Target, small ribosomal subunit protein uS15 from Cutibacterium acnes: MDAAEKKKIIEEYATHPGDTGSPDVQVAILTKRIAELTEHLKVHKGDHHSRRGLMLMVGQRRRLLNYIAKNDIEHYRELIARLGLRR

Starting nanobody (VHH): AVQLQASGGGFVQPGGSLRLSCAASGFIEGIEYVGWFRQAPGKEREFVSYIKYADNSGYYEDSVKGRFTISRDNSKNTVYLQMNSLRAEDTATYYCAAYVRIPGTRFYRIYWGQGTQVTVSS

Modelled complex:
Amino acid sequence: MDAAEKKKIIEEYATHPGDTGSPDVQVAILTKRIAELTEHLKVHKGDHHSRRGLMLMVGQRRRLLNYIAKNDIEHYRELIARLGLRR
Amino acid sequence: AVQLQASGGGFVQPGGSLRLSCAASGFIEGIEYVGWFRQAPGKEREFVSYIKYADNSGYYEDSVKGRFTISRDNSKNTVYLQMNSLRAEDTATYYCAAYVRIPGTRFYRIYWGQGTQVTVSS
């Protein structure tokens, strides 16, 4: 994921102008990275370093999503739908 | 859709002042935030300030806090950025952006104005 793509994701999920680090933005960035790494591992099935990194990112995203759901369940539902996730 | 027109840029000496304007037209009833961003040549666009339409509260990036003031005139559908105590590092193209909630969601569509140049030099 390059800088231009990351900037588009940040802007799309920002909760206000200047938001670069909210749970919403962090989940969106992680989701893109997880998707990219998942595709990489379909081709490079023996890359255990990348597989470990994938598992860490999935765990981090789960914790952030749990936090978001606790604070606003309706927003959590909208966010996972927009990202193409199911919880 | 929202259309934004940014204006008020210019040349100013260090320590000087400028007031930027961001005039909105179109679907202005949907705007929840207006923000100012700036981009110097060769650098990434950075956040400067925003105003929340619900209560007109202003928020500022640390390097401009105390020097810049954001405000809104509802009768003219215009947001202002009063820039005082300007420094050479404030030199940039300044852009305003309107954040409009996408119906049925809590996400925003962002509408960008054209830039206005601010140059701070002796």

The site comprises a target loop, A14 to G18, helical residues K7, E11, E12 and Y13, and a second helical patch of H75, E78, L79 and R82, with loop residue D72 nearby. Binder Y33, F37, F47, Y50 and Y99 gather around target P17, while CDR3 reaches the helices. Numbering is sequential along each chain and follows no antibody scheme. All structures and binding changes are computed, and none is confirmed by measurement.

Let's talk about R106Y with Y108H. The pair is predicted to hurt binding relative to the starting design. Binder R106 forms a salt bridge with target D72; tyrosine gives that up, though it keeps target H75 and adds packing and a backbone hydrogen bond at E78. At binder 108, the smaller histidine only grazes target T15, where tyrosine rests against it. Either loss could matter, and neither swap is kept.

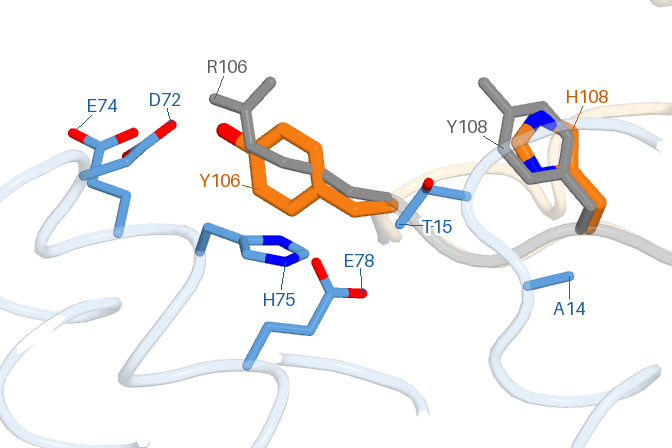
R106Y and Y108H, with old side chains in gray, new ones in orange, and target residues including T15, D72, H75 and E78 in blue. In every panel, a dashed line is a polar contact in that particular model; a bond that most other predictions lack is treated as absent in the text.

The next swaps are G35I and Y108K: predicted binding worsens greatly. The model cannot place this binder reliably, so there are no new contacts to read. Binder G35 lies just within reach of target P17, where isoleucine may not fit, while lysine puts a charge in place of the ring against target T15.

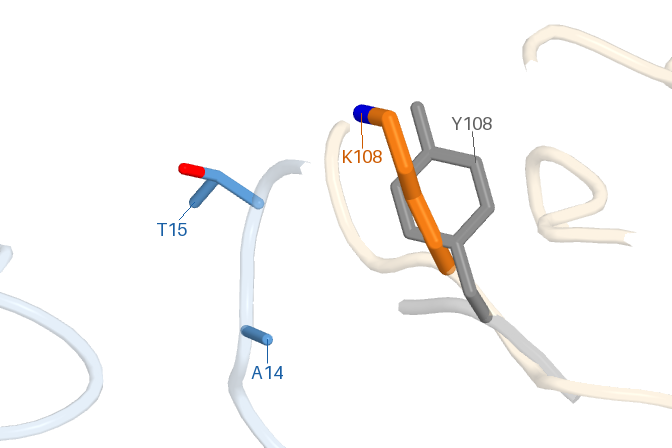
Y108K beside target A14 and T15.

In this binder, R106H with Y108L boosts predicted binding. Histidine trades the salt bridge for hydrogen bonds to target D72 and E78, and lies against E74, H75 and E78. Leucine keeps the contact with target T15, plausibly suiting its methyl group. Binder F107 loses touch with target Y13 and H75, yet the pair comes out ahead and becomes the best design so far.

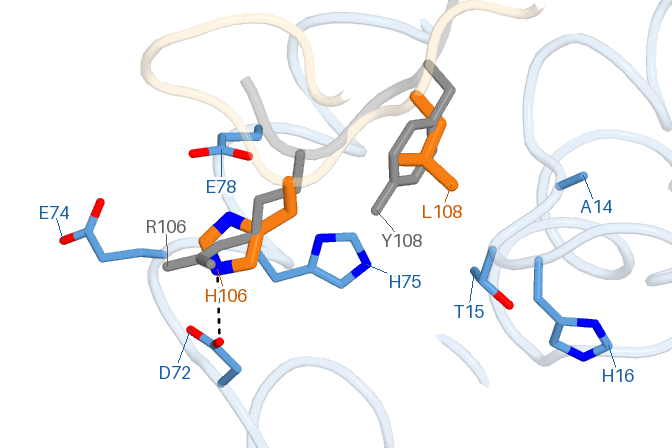
R106H and Y108L with target T15, D72, E74, H75 and E78.

For the Y53L and H106R variant, computed affinity holds about steady. Binder 53 has no lasting target contact with either side chain. Arginine exchanges histidine's hydrogen bonds for the salt bridge to target D72, binder F107 regains target Y13 and H75, and binder T105 meets target E78. The two arrangements seem comparable, and the best design so far stands.

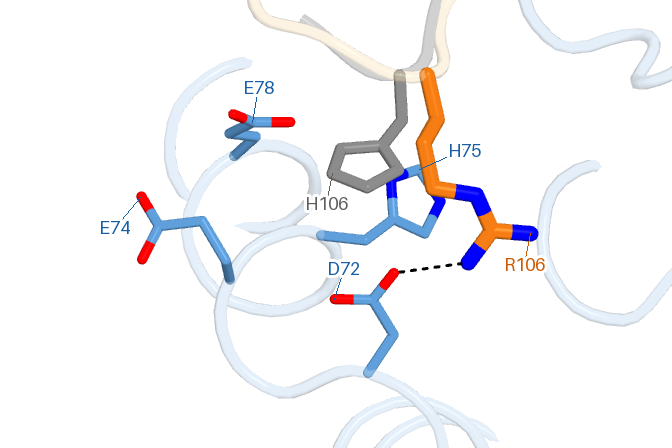
H106R among target D72, E74, H75 and E78.

Consider H106R with L108R. Together they are predicted to hurt binding badly. Binder R106 makes salt bridges to target D72 and E74, but binder R108 only skims target E12, A14 and T15, where leucine sits against T15. Since the previous variant tolerates H106R, the long, charged side chain at 108 is the likelier cause. Both swaps are dropped.

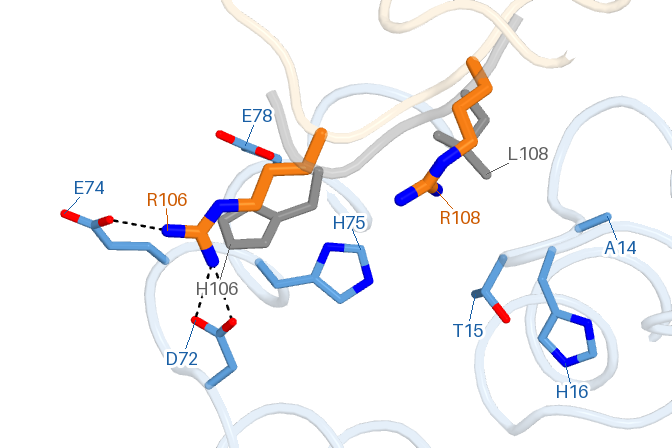
H106R and L108R with target A14, T15, D72, E74 and E78.

With Y33T and G35F, modelled binding worsens sharply, and no dependable complex emerges. Threonine removes the ring that covers target H16 and P17, while phenylalanine adds bulk at a glycine close to that proline. Lost packing and crowding are both plausible, and this variant cannot separate them.

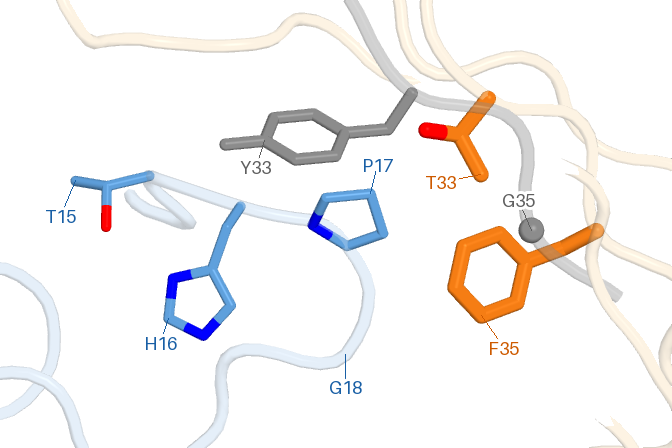
Y33T and G35F beside target T15, H16, P17 and G18.

Pairing H106R with L108H does not appreciably alter predicted binding. Histidine, like leucine, rests on target T15. Arginine takes a different position, forming a salt bridge with target D24 and hydrogen bonds with T15 and H75. Binder E44 and R45 gain contacts with target K7, while binder I110 leaves target E11. The gains and losses may cancel, and the swaps are not kept.

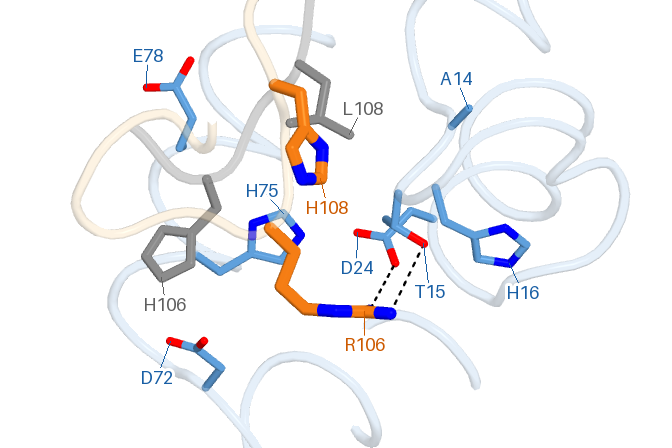
H106R and L108H with target T15, D24, D72, H75 and E78.

For the Y53L, A54S and H106R variant, expected affinity stays about level. Neither CDR2 position engages the target steadily, before or after. Arginine again replaces histidine's hydrogen bonds with the bridge to target D72, apparently an even trade. The best design so far still carries H106 and L108.

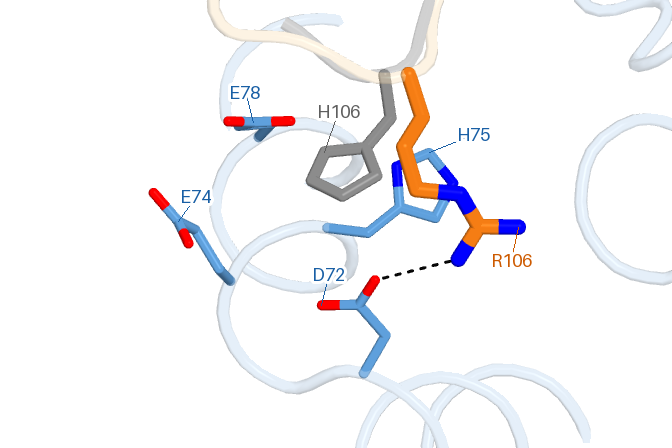
H106R facing target D72, E74, H75 and E78.

Let's turn to I28V, A54S and H106R. They leave predicted binding essentially unchanged and are not carried forward. Binder 28 and 54 make no persistent contact, so their swaps have little to act on directly. Arginine returns to target D72, and binder T105 and F107 gain packing on the neighboring helix without a net benefit.

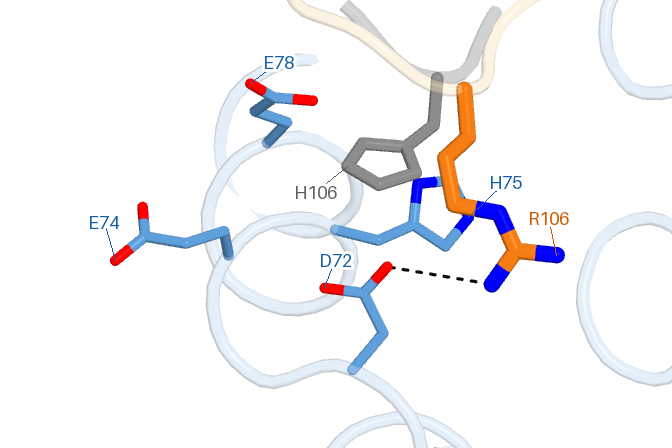
H106R near target D72, E74, H75 and E78.

Next come E29S, A54S and H106R: computed binding improves slightly, giving a new best design so far. Binder R106 bridges to target D72, binder T105 meets target E78, and binder F107 recovers target Y13 and H75. The previous variant shows the same changes, so these contacts do not explain the gain. E29S is the new element and removes a negative charge, but it has no steady target contact and is not tested alone.

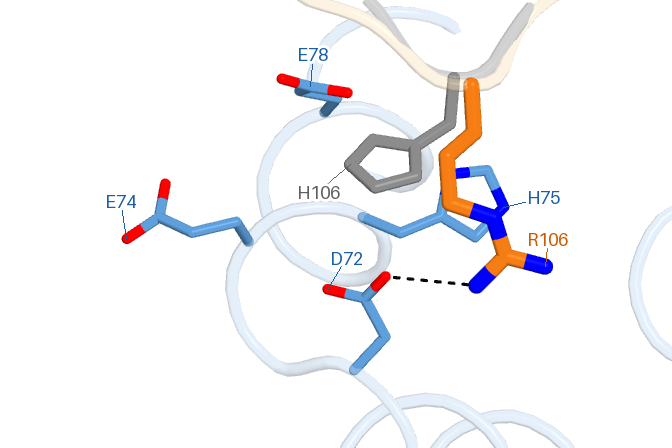
H106R alongside target D72, E74, H75 and E78.

In this binder, Y33S, G35I and F107T greatly reduce predicted binding, leaving no trustworthy bound structure. Binder Y33 otherwise covers target H16 and P17 and hydrogen bonds to the T15 backbone, while binder F107 lies among target Y13, H75, E78, L79 and R82. Small polar residues probably cannot replace either ring, and isoleucine may again crowd target P17.

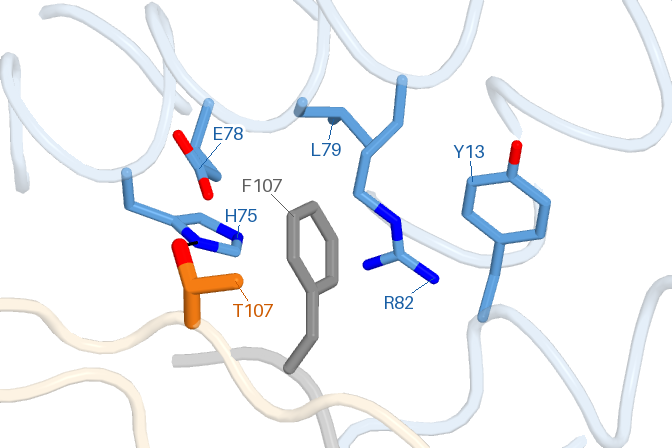
F107T with target Y13, H75, E78, L79 and R82.

For the I28T and L108H variant, modelled affinity is about the same, and neither swap stays. Binder 28 still has no steady contact, and histidine meets target T15 more lightly than leucine does. Binder R106 loses its bridge to target D72, and binder Y33 and Y99 loosen on the target loop. New contacts from binder E44 and R45 to the target's K7 and E11 patch may compensate.

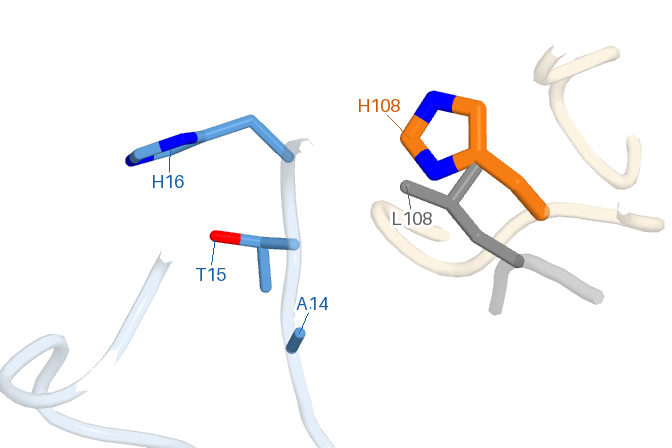
L108H beside target A14, T15 and H16.

Let's talk about Y53L with I110V. The pair is predicted to help binding slightly and becomes the best design so far. Valine keeps isoleucine's contact with target E11, which now also takes a salt bridge from binder R45 and both packing and a hydrogen bond from binder W112. The shorter side chain may make room for these neighbors. Binder L53 has no stable target contact, though an indirect contribution cannot be excluded.

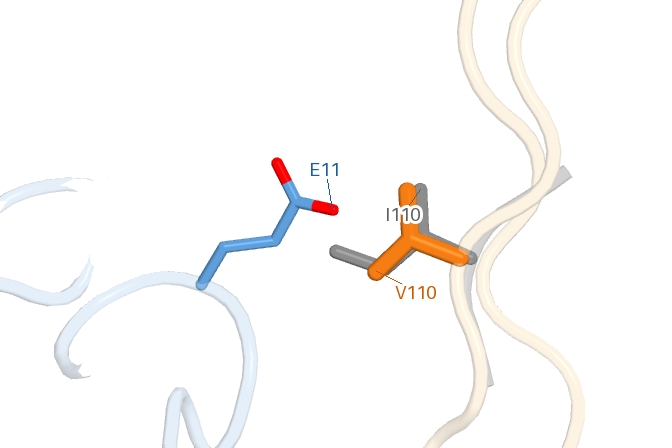
I110V next to target E11.

The swaps here are Y33V, Y99N and R106S: predicted binding worsens severely, and the binder's placement becomes uncertain. They remove two rings from target H16 and P17 along with the salt bridge to target D72. Aromatic faces pack well against proline, so their loss is a reasonable explanation, but no single swap can be blamed.

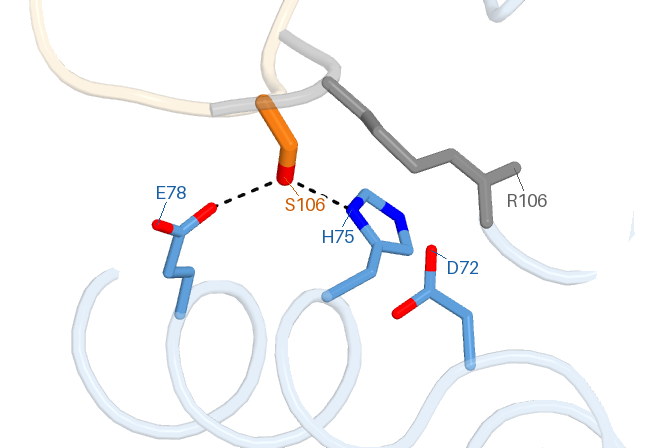
R106S with target D72, H75 and E78.

Combining T105S, L108R and V110I reduces computed binding. Serine hydrogen bonds to target E78 where threonine packs, and arginine keeps contact with target T15 while bonding to its backbone. Isoleucine still reaches target E11, but binder W112 loses that residue, and binder E44 loses its salt bridge to target K7. The added hydrogen bonds apparently do not cover the cost, and the variant is set aside.

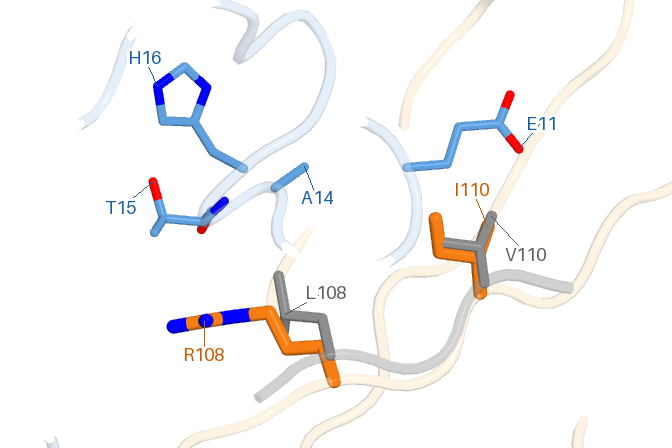
L108R and V110I with target E11, A14, T15 and H16.

For the Y99W and F107Q variant, predicted affinity declines steeply. Tryptophan keeps target P17 but not H16. Glutamine hydrogen bonds to target H75 and R82, yet gives up phenylalanine's packing with target Y13 and L79, suggesting that polar bonds are a poor substitute in this partly hydrophobic patch. Binder L108 and V110 also come away from target T15 and E11. Neither swap is retained.

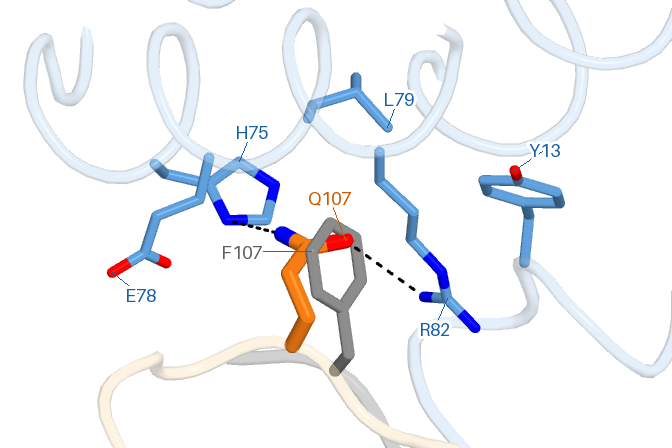
F107Q among target Y13, H75, E78, L79 and R82.

Now take L108R and V110I on their own. They are expected to hurt binding greatly. Arginine again bonds to the backbone of target T15, but isoleucine only brushes target E11, and binder W112 loses its hold there. The same pair does less harm alongside T105S, so that serine may soften the loss, perhaps through its bond to target E78. The best design so far is unchanged.

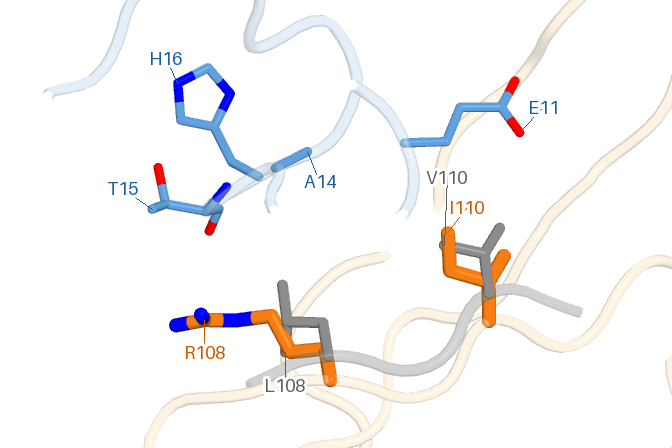
L108R and V110I beside target E11, A14, T15 and H16.

With F107Q and V110H, modelled binding worsens by a wide margin. Of the target residues surrounding phenylalanine, glutamine retains only R82. Histidine bonds to the backbone of target E11 and leans on E12, while binder W112 loses target E11. Both helical patches are disturbed, so either swap could be responsible.

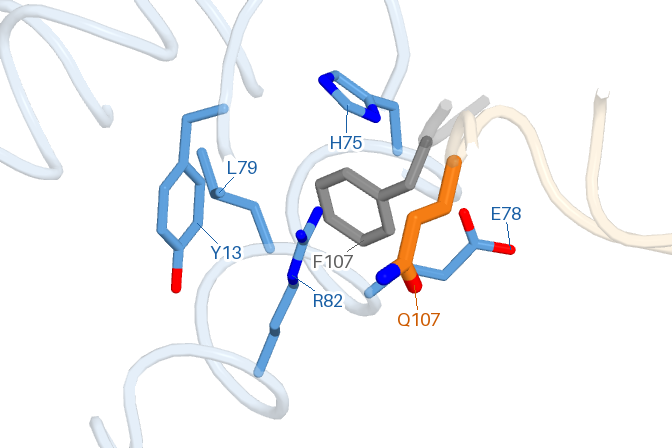
F107Q facing target Y13, H75, E78, L79 and R82.

The best design overall carries E29S, Y53L, A54S, Y108L and I110V, with R106 back as it starts. Its interface is modelled with confidence, and it is predicted to bind far better than the starting nanobody.

Final sequence: AVQLQASGGGFVQPGGSLRLSCAASGFISGIEYVGWFRQAPGKEREFVSYIKLSDNSGYYEDSVKGRFTISRDNSKNTVYLQMNSLRAEDTATYYCAAYVRIPGTRFLRVYWGQGTQVTVSS

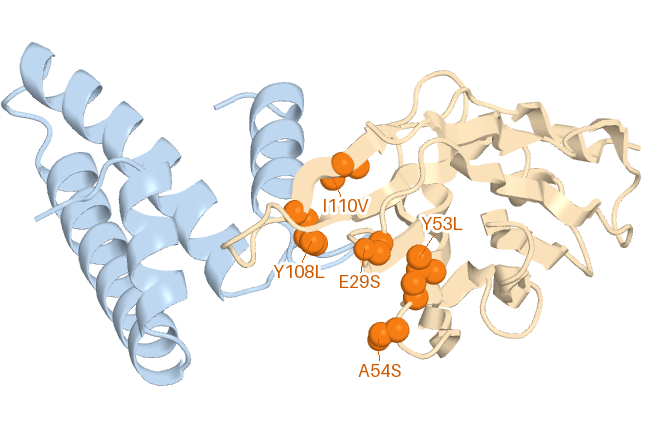
The whole final complex, with the target in pale blue, the binder in pale orange and side chains that differ from the start as orange spheres.

The predictions favor aromatic packing at two places. Binder Y33, F37, F47, Y50 and Y99 surround the target loop at P17, and binder F107 fills the patch formed by target Y13, H75, E78, L79 and R82. Every variant that replaces binder Y33, Y99 or F107, or enlarges G35, fares far worse, although each carries other swaps too.

Around these anchors, the predictions favor arginine or histidine at binder 106 to engage the acidic surface near target D72. Binder 108 does well with leucine against target T15 and tolerates histidine. Valine at binder 110 goes with the best arrangement at target E11, shared with binder R45 and W112, while binder E44 pairs with target K7. Binder 28, 29, 53 and 54 accept the swaps tried. The changes to avoid are arginine and possibly lysine at binder 108, bulk at 35, and polar replacements for the anchoring rings, even when they add hydrogen bonds.